# Working through a minibinder for a Hyphomicrobiales phosphatase

The surface this binder covers, on a phosphatase from Hyphomicrobiales, combines a loop rich in tryptophan and arginine, a positively charged helical patch, and a cluster of histidines and aromatic rings.

Target sequence: MRLWLFSDLHLDLSRTPWTPEAIPEADVAVVAGDIGQGLADTVSWLAATVRPAMPVVLVAGNHEFYGGAVDEERALGREAAKRQDIVLLDDESAVVAGCTFSGCTLWTDYSLDGGEARPARMSAALHGLNDHRRIASTQHPAWRRFWPEDALRLHDASRLFLEDALLRVDPPGGRSRPHVVVTHHAPSPLSIAAAYAGSALNAAFASELGAFVQAARPDLWVHGHTHAAFDYRLGDTRVVCNPRGYEGERTGFAPGLVVNVG

Starting binder, 82 residues: MTKEEKAKKLIKEYKKISEDQFEEFKKKYSKKSEKLIELIEDLQDNIEDEEILKELGDILFKVMMDYYEDYDKKHPKDKYNH

Modelled complex:
């Protein structure tokens, strides 16, 4: 099974339009979020650009929620994905082309530097990240800011989903198909580039899920968000990140990256 | 004053202003827009009336957009803000 992997195209922030020069030969496109602003707009771009060539599996990144409320963007994205034949995973699993995909944005639990540091890391996120300036937690009955506590609540829900999907519904040792996990936020401190070592913001981009990954043993974990390319192993699981990043950034992006599972 | 009374006063004052008077409005409630944001969010957490909550939300959105537009001009690009 050949998977075309990418994330973080950030099309809304590019001065020049970006499209893939050549669509690689693959069975499924796996998109780890941050294609642009607005989840329904991300769905529409993929439906026009990628879906004619192959099935598309998508999770939302944080930028898909910018300018909107989490609840409403999820609902609009789900409707657009159904209409345009994009497999949007939002604490959900699906079988696509003989592979099981489990996907969520994931967010973070802010515990990368330990539980004692967690309040300080949440405060750093609140004051340092556009997520808490550009996203509403809800707009009904009234507009409310998206707080680090809201991201933590979403993370906890996604953790329960992943545990159920990979340890109960499709447990290791009995799988009839490859099982791929797709998130936007990173599952390990190994996805933090050396240039960011020691940053108080790292806990907002990655969580320490190594014990879960080694117990659950998905064949592949795809993520985005870190704006640095990664390809490493956590036990039996390959972890891959192939982000374009912002225009002009050098992330190690490979536009035609294809990974084999199964 | 109760939280609800404070909210009604804030909403009443906001409804009287024009765009040109918005800076004066912010100064009345805080020397920094951050303090006004904190006040509005405290009120949202302590009030149940949906009409009042909706009006507080409209004010909060306006204040936050204005504050972070100004903040971003004074704190140019943090390259780690993904």
């Amino acid at each position: 099974m050949r998977l075309w992997l990418f994330s973080d195209l950030h099309l809304d922030l590019s001065r020049t339009p970006w499209t893939p020069e050549a669509i690689p030969e693959a069975d499924v496109a796996v998109v780890a979020g941050d294609i642009g602003q607005g989840l329904a707009d991300t769905v529409s771009w993929l439906a026009a650009t990628v879906r004619p060539a192959m099935p598309v599996v998508l999770v939302a990144g944080n930028h898909e929620f910018y300018g909107g409320a989490v609840d409403e963007e999820r609902a609009l994205g789900r409707e657009a994905a159904k209409r345009q034949d994009i497999v949007l995973l939002d604490d959900e699993s699906a079988v696509v082309a003989g592979c099981t995909f489990s996907g969520c944005t994931l967010w973070t639990d802010y515990s990368l530097d330990g539980g004692e540091a967690r309040p300080a890391r949440m405060s750093a996120a609140l004051h340092g990240l556009n997520d808490h300036r550009r996203i509403a937690s809800t707009q009904h009955p009234a507009w409310r800011r998206f707080w680090p506590e809201d991201a933590l609540r979403l993370h906890d829900a996604s953790r329960l989903f992943l545990e159920d999907a990979l340890l109960r519904v499709d447990p290791p040792g009995g799988r009839s198909r490859p099982h791929v996990v797709v998130t936007h936020h990173a599952p390990s401190p190994l996805s933090i580039a050396a240039a960011y070592a020691g940053s108080a913001l790292n806990a907002a981009f990655a969580s320490e899920l190594g014990a879960f990954v080694q117990a659950a043993r998905p064949d592949l974990w795809v993520h985005g968000h870190t704006h640095a390319a990664f390809d490493y192993r956590l036990g039996d699981t390959r972890v891959v990140c192939n982000p374009r990043g912002y225009e002009g950034e050098r992330t190690g992006f490979a536009p035609g990256l294809v990974v084999n599972v199964g | 004053m109760t939280k609800e009374e404070k909210a009604k006063k804030l909403i009443k004052e906001y409804k009287k202003i024009s765009e040109d008077q918005f800076e004066e409005f912010k100064k009345k409630y805080s020397k920094k827009s951050e303090k006004l944001i904190e006040l509005i969010e405290d009120l949202q957490d302590n009030i149940e009336d949906e009409e009042i909550l909706k009006e507080l939300g409209d004010i909060l959105f306006k204040v936050m957009m204005d504050y972070y537009e100004d903040y971003d001009k004074k704190h140019p690009k943090d390259k780690y803000n993904h």

Binder helices 3 and 4 meet the target loop from P141 to W147, and helix 4 continues past target R133. The binder's tail, Y80 to H82, reaches the cluster around target F205 and H227. All structures and binding effects here are computed, and none has been tested experimentally. Each variant is compared with the template, the best design so far.

## 1. E38D

Problem: Is binding predicted to be tighter or looser after E38D?

Solution: Neither, really. This helix 3 side chain keeps its charge and loses a methylene group. Neither version holds a steady contact with the target, so there seems little to gain or lose. The template keeps E38.

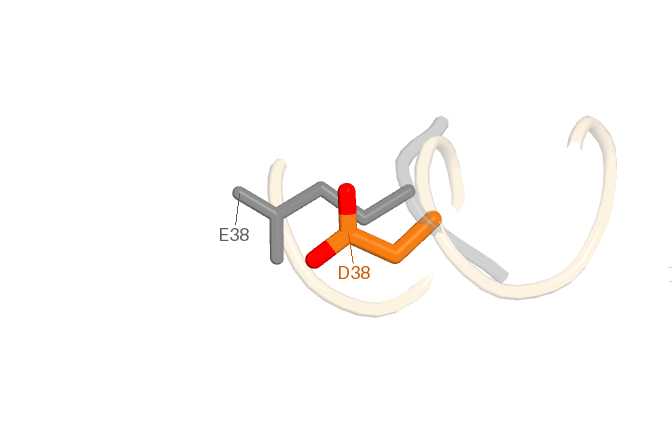
E38D, with the old side chain gray and the new one orange; target residues, blue in close-ups, are too distant to appear here. The close-ups each come from a single predicted structure, whose polar contacts are dashed; a bond that most other predictions lack is treated as absent in the text.

## 2. H82F

Problem: In the model, does H82F tighten or loosen the complex?

Solution: Neither; predicted binding is about the same. Both rings at the tail's tip lie against target Y196, F205, T226 and H227. Phenylalanine loses the hydrogen bond to the target's H225 backbone but touches H225 and Y246, while its own backbone bond shifts from target H63 to N62. These exchanges may cancel, and H82 stays.

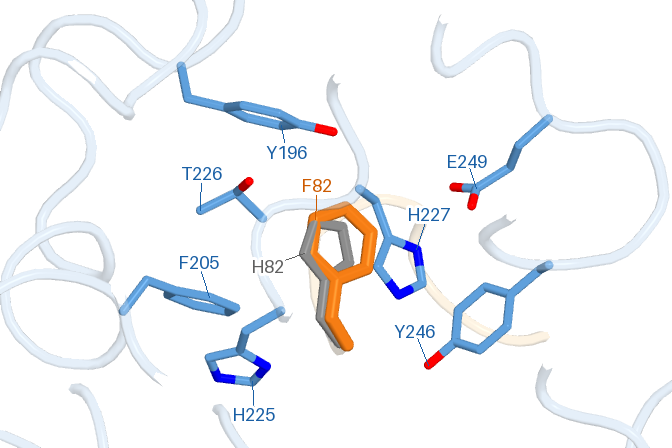
H82F among target Y196, F205, H225, T226, H227 and Y246.

## 3. Y71K

Problem: Does Y71K compromise predicted binding relative to the template?

Solution: Yes, it does. On helix 4, tyrosine rests against target R133, and aromatic rings pair well with arginine's flat, charged end. Lysine instead brings a positive charge close to R133, probably replacing attraction with repulsion. Y71 stays.

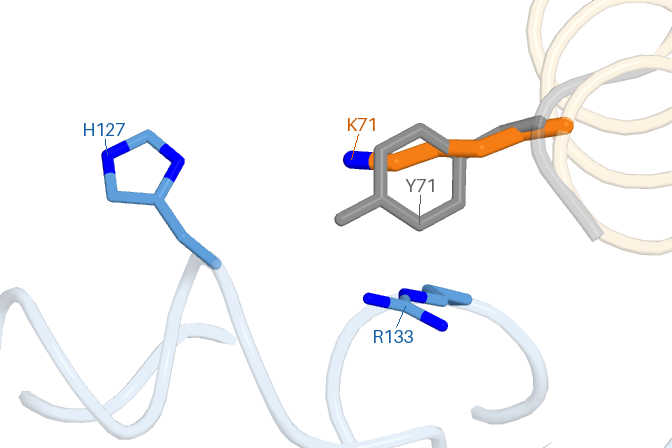
Y71K with target H127 and R133.

## 4. Q44V

Problem: Should we expect tighter or looser binding after Q44V?

Solution: Looser, in the model. From helix 3, glutamine hydrogen-bonds to the backbone of target W143 and leans on R144. Valine's short, branched side chain cannot make that bond, which may matter, but the variant cannot be placed reliably on the target, so its contacts are unknown. The template is unchanged.

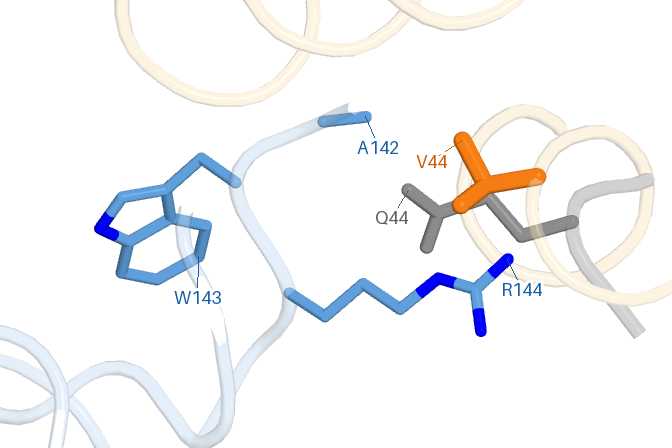
Q44V with target A142, W143 and R144.

## 5. G57F

Problem: Does G57F tighten or loosen the modelled complex?

Solution: It loosens the modelled complex greatly. This helix 4 glycine only grazes target A142 and W143, and the variant has no dependable binding geometry. A plausible reading is that the helix passes too near the loop to fit a phenyl ring. G57 stays.

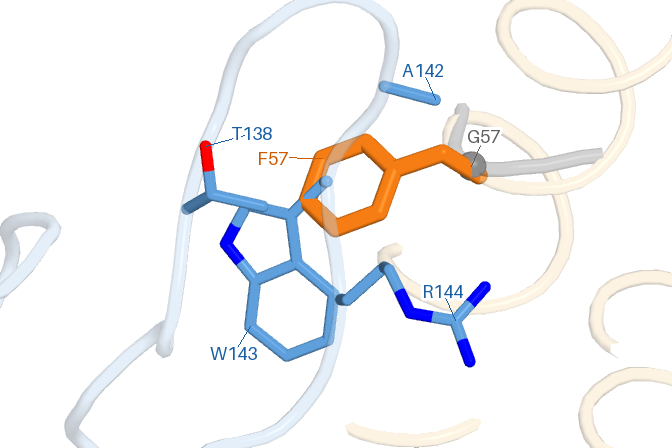
G57F laid onto the earlier design's pose, with target T138, A142, W143 and R144.

## 6. L60I

Problem: Is L60I expected to compromise binding?

Solution: Yes, the predicted loss is large. Leucine on helix 4 touches target W143; with isoleucine, the model finds no convincing placement. The two are isomers, so shape is the likely issue: isoleucine branches right beside the backbone, where it may crowd the tryptophan. The mutation is dropped.

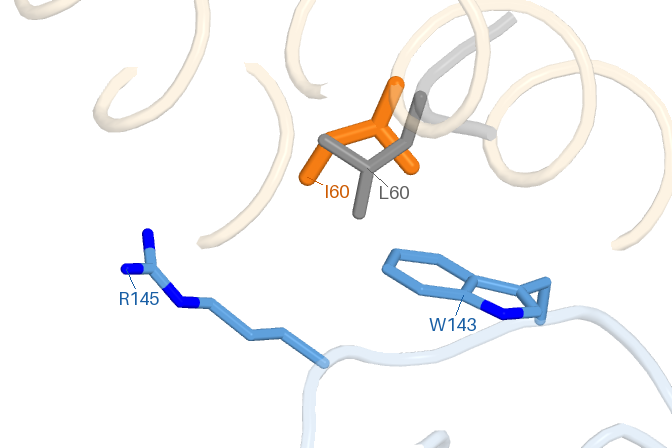
L60I beside target W143 and R145.

## 7. Q44M/F61K/Y80D

Problem: Tighter or looser predicted binding after Q44M/F61K/Y80D?

Solution: Tighter, and this variant becomes the template. On helix 3, M44 gives up glutamine's hydrogen bond to target W143, but still lies along R144 and bonds to it through its own backbone. On helix 4, K61 touches target W143 as phenylalanine did. In the tail, D80 keeps contact with target Y196 while losing S199, L201, N202 and F205. The contacts do not explain the gain, and this variant alone cannot assign credit.

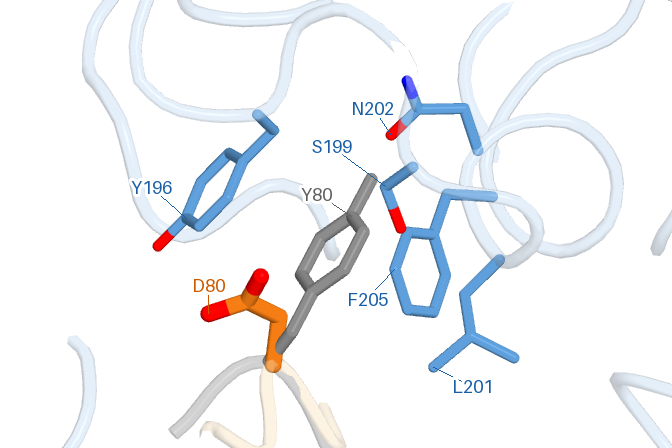
Y80D with target Y196, S199, L201, N202 and F205.

## 8. K61F

Problem: In the model, does the reversal K61F tighten or loosen the complex?

Solution: It loosens it. This isolates position 61 and shows that lysine helps predicted binding in the new template. Both residues touch target W143, so the contacts offer no distinction. Perhaps this spot suits a flexible chain that can follow the ring while keeping a polar tip in water. K61 stays.

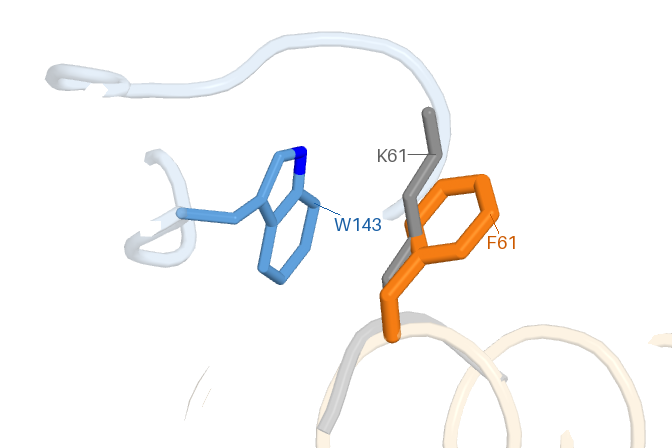
K61F beside target W143.

## 9. L60F

Problem: Does L60F compromise computed binding?

Solution: Yes, it compromises it. Phenylalanine keeps leucine's contact with target W143 and reaches R145, while binder M64 and Y68 gain contacts with target R133 and R145, respectively. However, binder E41 loses its salt bridge to R145. The extra bulk may shift the fit at a cost the added contacts cannot repay. The template stands.

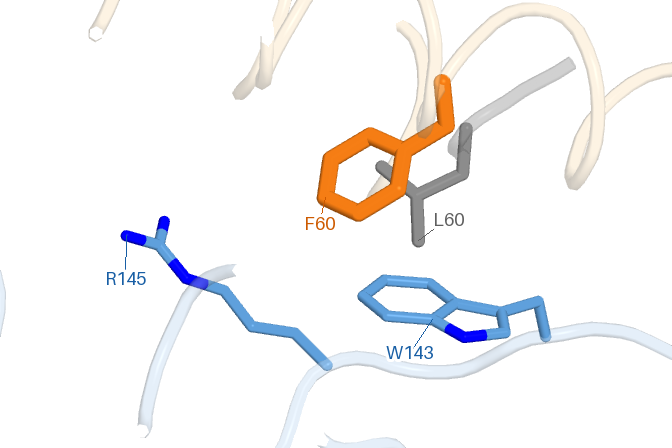
L60F with target W143 and R145.

## 10. M44A/K61F/N81Y

Problem: Is modelled binding tighter or looser after M44A/K61F/N81Y?

Solution: Far looser, and the variant is set aside. It has no trustworthy placement, so we reason from the template. Alanine trims the side chain lying against target R144, and K61F is already unfavorable alone. In the tail, tyrosine replaces an asparagine that hydrogen-bonds to the backbones of target G128 and N130. Each could contribute, in unknown shares.

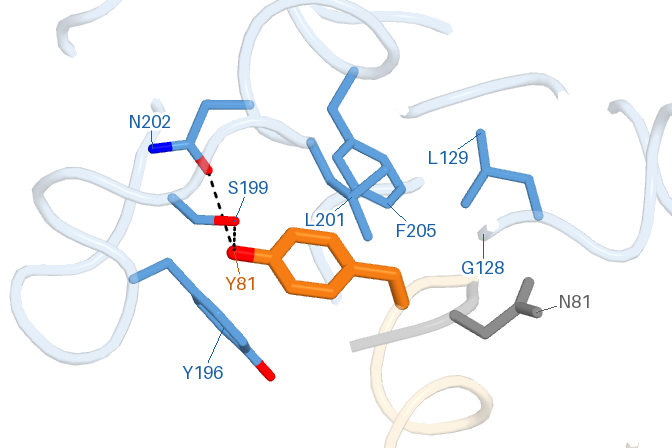
N81Y with target G128, L129, Y196, S199, L201, N202 and F205.

## 11. E50K

Problem: Does E50K tighten or loosen the computed complex?

Solution: Neither; it fares about the same. Glutamate and lysine at this helix 4 position both touch target P141. Proline is uncharged, so the contact probably relies on the methylene groups both side chains offer. E50 stays.

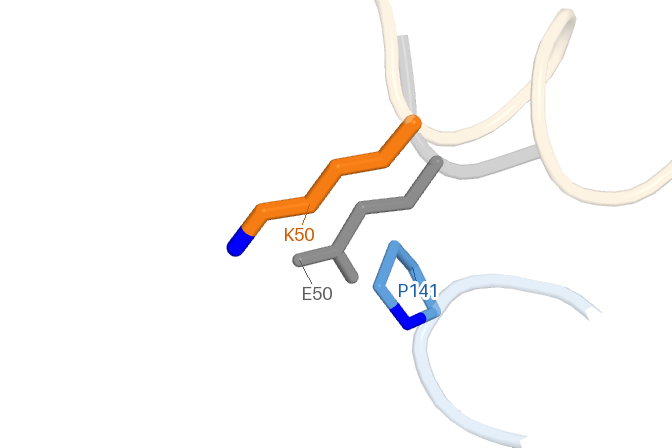
E50K beside target P141.

## 12. Y68Q

Problem: Does Y68Q compromise binding relative to the template?

Solution: No, it is a predicted improvement and becomes the template. Tyrosine on helix 4 simply rests against target R133. Glutamine hydrogen-bonds to target N130 and R133 and touches R134 too, suggesting that a flexible amide suits this polar patch. Binder M64, Y67 and Y71 also pick up contact with R133, although the salt bridges from binder E41 to target R145 and from binder D72 to R133 are lost.

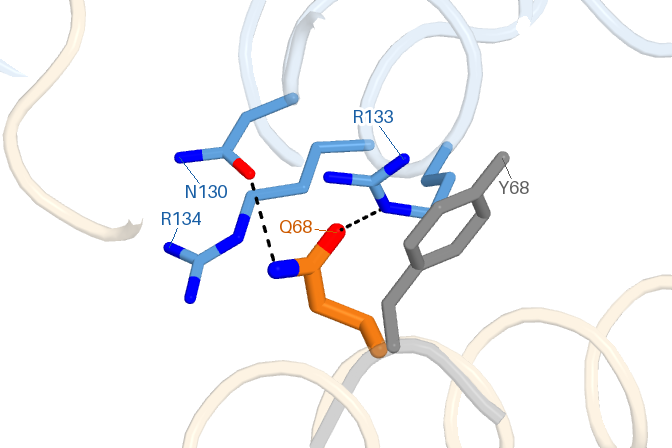
Y68Q with target N130, R133 and R134, the old binder laid onto the new pose.

## 13. L60G

Problem: Do we predict tighter or looser binding after L60G?

Solution: Tighter, and G60 joins the template. Glycine only brushes target W143, where leucine made full contact. Meanwhile binder I37 now meets W143, and binder E34 gains a hydrogen bond to target H127 and a salt bridge with R145; binder M44 loses its backbone bond to target R144. Glycine usually destabilizes helices, but here it may make room for helix 3 to settle against the target. A need for room would also fit the isoleucine and phenylalanine results.

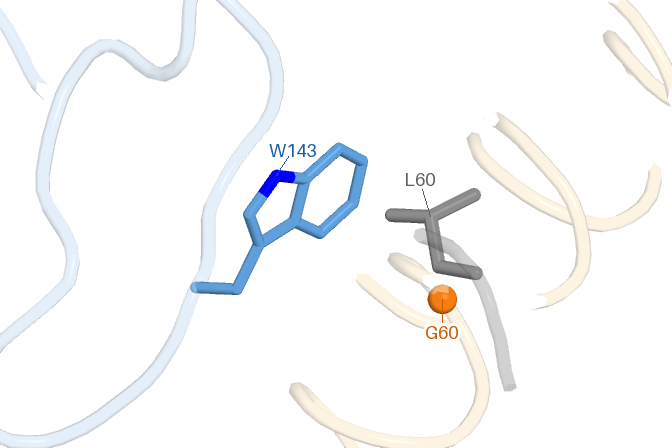
L60G beside target W143.

## 14. K54R

Problem: In the model, does K54R tighten or loosen the complex?

Solution: Neither, to any clear degree. Both side chains on helix 4 are long and positive, and both merely skim target P141 and A142. Arginine apparently finds no new partner, and K54 stays.

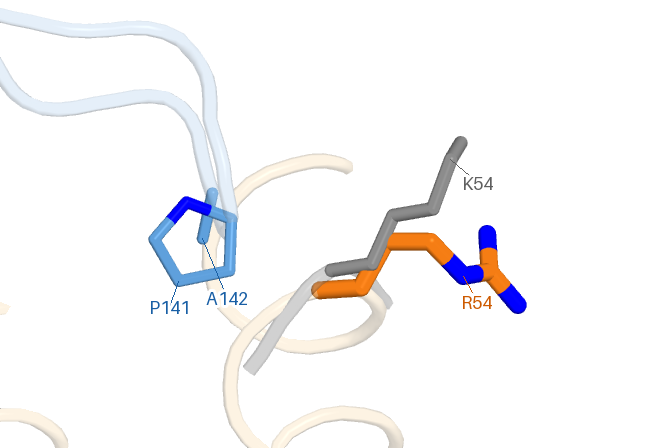
K54R near target P141 and A142.

## 15. M44Y

Problem: Is M44Y predicted to compromise binding?

Solution: No, it roughly matches the template. Tyrosine keeps methionine's contact with target R144, adds A142 and hydrogen-bonds to the W143 backbone, while binder L53 reaches target P141. In exchange, binder D45 loses its salt bridge to R144, and binder Q68 its bond to target N130. Gains and losses seem to balance, so M44 stays.

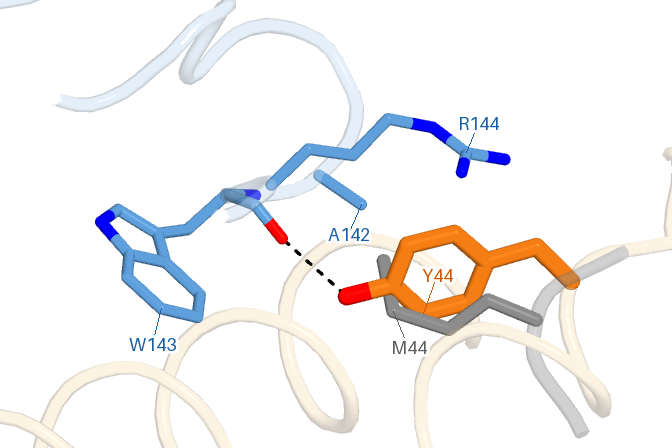
M44Y with target A142, W143 and R144.

## 16. K61W

Problem: Tighter or looser binding after K61W?

Solution: Much looser, by prediction. Tryptophan retains lysine's contact with target W143 and adds A136, but binder I37 and M64 both lose W143. Even the tail's D80 loses a backbone hydrogen bond to target Y246. The large ring probably unseats the binder, and both aromatics tried here fare worse than lysine. K61 stays.

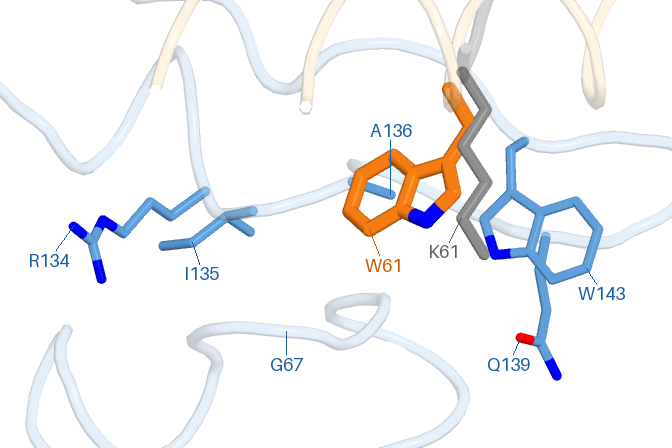
K61W with target G67, R134, I135, A136, Q139 and W143.

## 17. K61Q

Problem: Does K61Q tighten or loosen the modelled complex?

Solution: Neither; it comes out about level. Glutamine touches target W143 as lysine does and adds a hydrogen bond to target Q139, while binder Q68 loses its bond to target N130. A slender, polar side chain thus seems to matter more than positive charge. The template keeps K61.

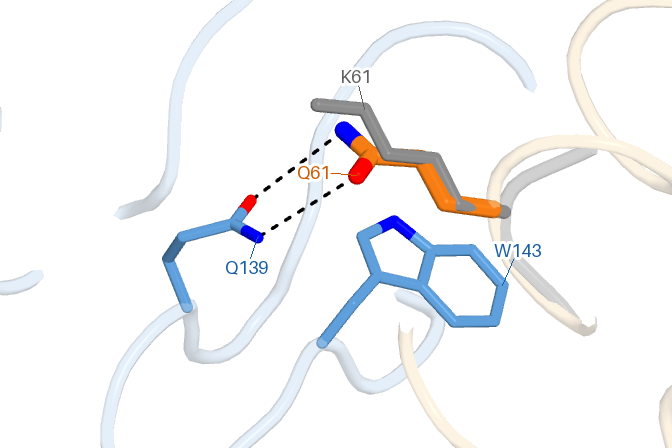
K61Q with target Q139 and W143.

## What this target wants from a binder

The best design is variant 13, which carries Q44M/L60G/F61K/Y68Q/Y80D. It is predicted to bind far better than the start, with a confidently modelled interface.

Final sequence: MTKEEKAKKLIKEYKKISEDQFEEFKKKYSKKSEKLIELIEDLMDNIEDEEILKELGDIGKKVMMDYQEDYDKKHPKDKDNH

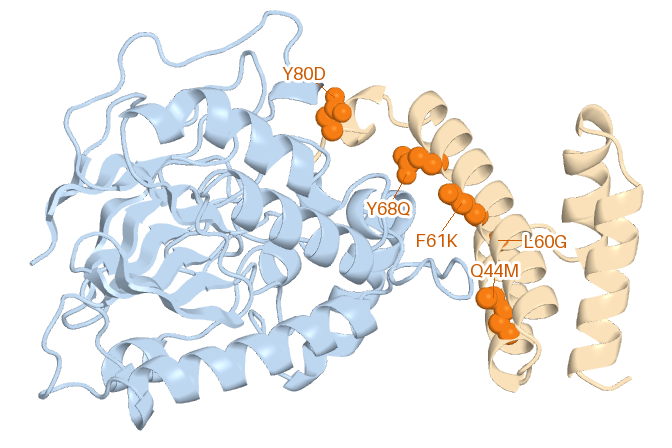
The final complex, with the target pale blue, the binder pale orange and side chains that differ from the start as orange spheres.

Around target W143, the predictions favor nonpolar contact from binder I37 and M64, room left by glycines at 57 and 60, and a flexible polar residue, lysine or glutamine, at 61. They disfavor phenylalanine at 57, isoleucine or phenylalanine at 60, and aromatics at 61. At binder position 44, beside target R144, methionine and tyrosine serve about equally, while short, branched valine does worse than glutamine.

The target's arginines take acidic partners in the final model: binder E34 pairs with R145, E41 and D45 with R144, and D72 with R134, though no variant mutates these acids. Near target R133, the predictions favor a hydrogen-bonding glutamine at binder position 68, and tyrosine over positively charged lysine at 71.

The binder's tail, K79 to H82, attaches largely through hydrogen bonds involving backbone atoms, and accepts either histidine or phenylalanine at its tip. The separate effects of D80 and N81 remain unresolved, while the swaps tried at 38, 50 and 54 matter little. Overall, the predictions favor giving the target's W143 space and its arginines compatible partners.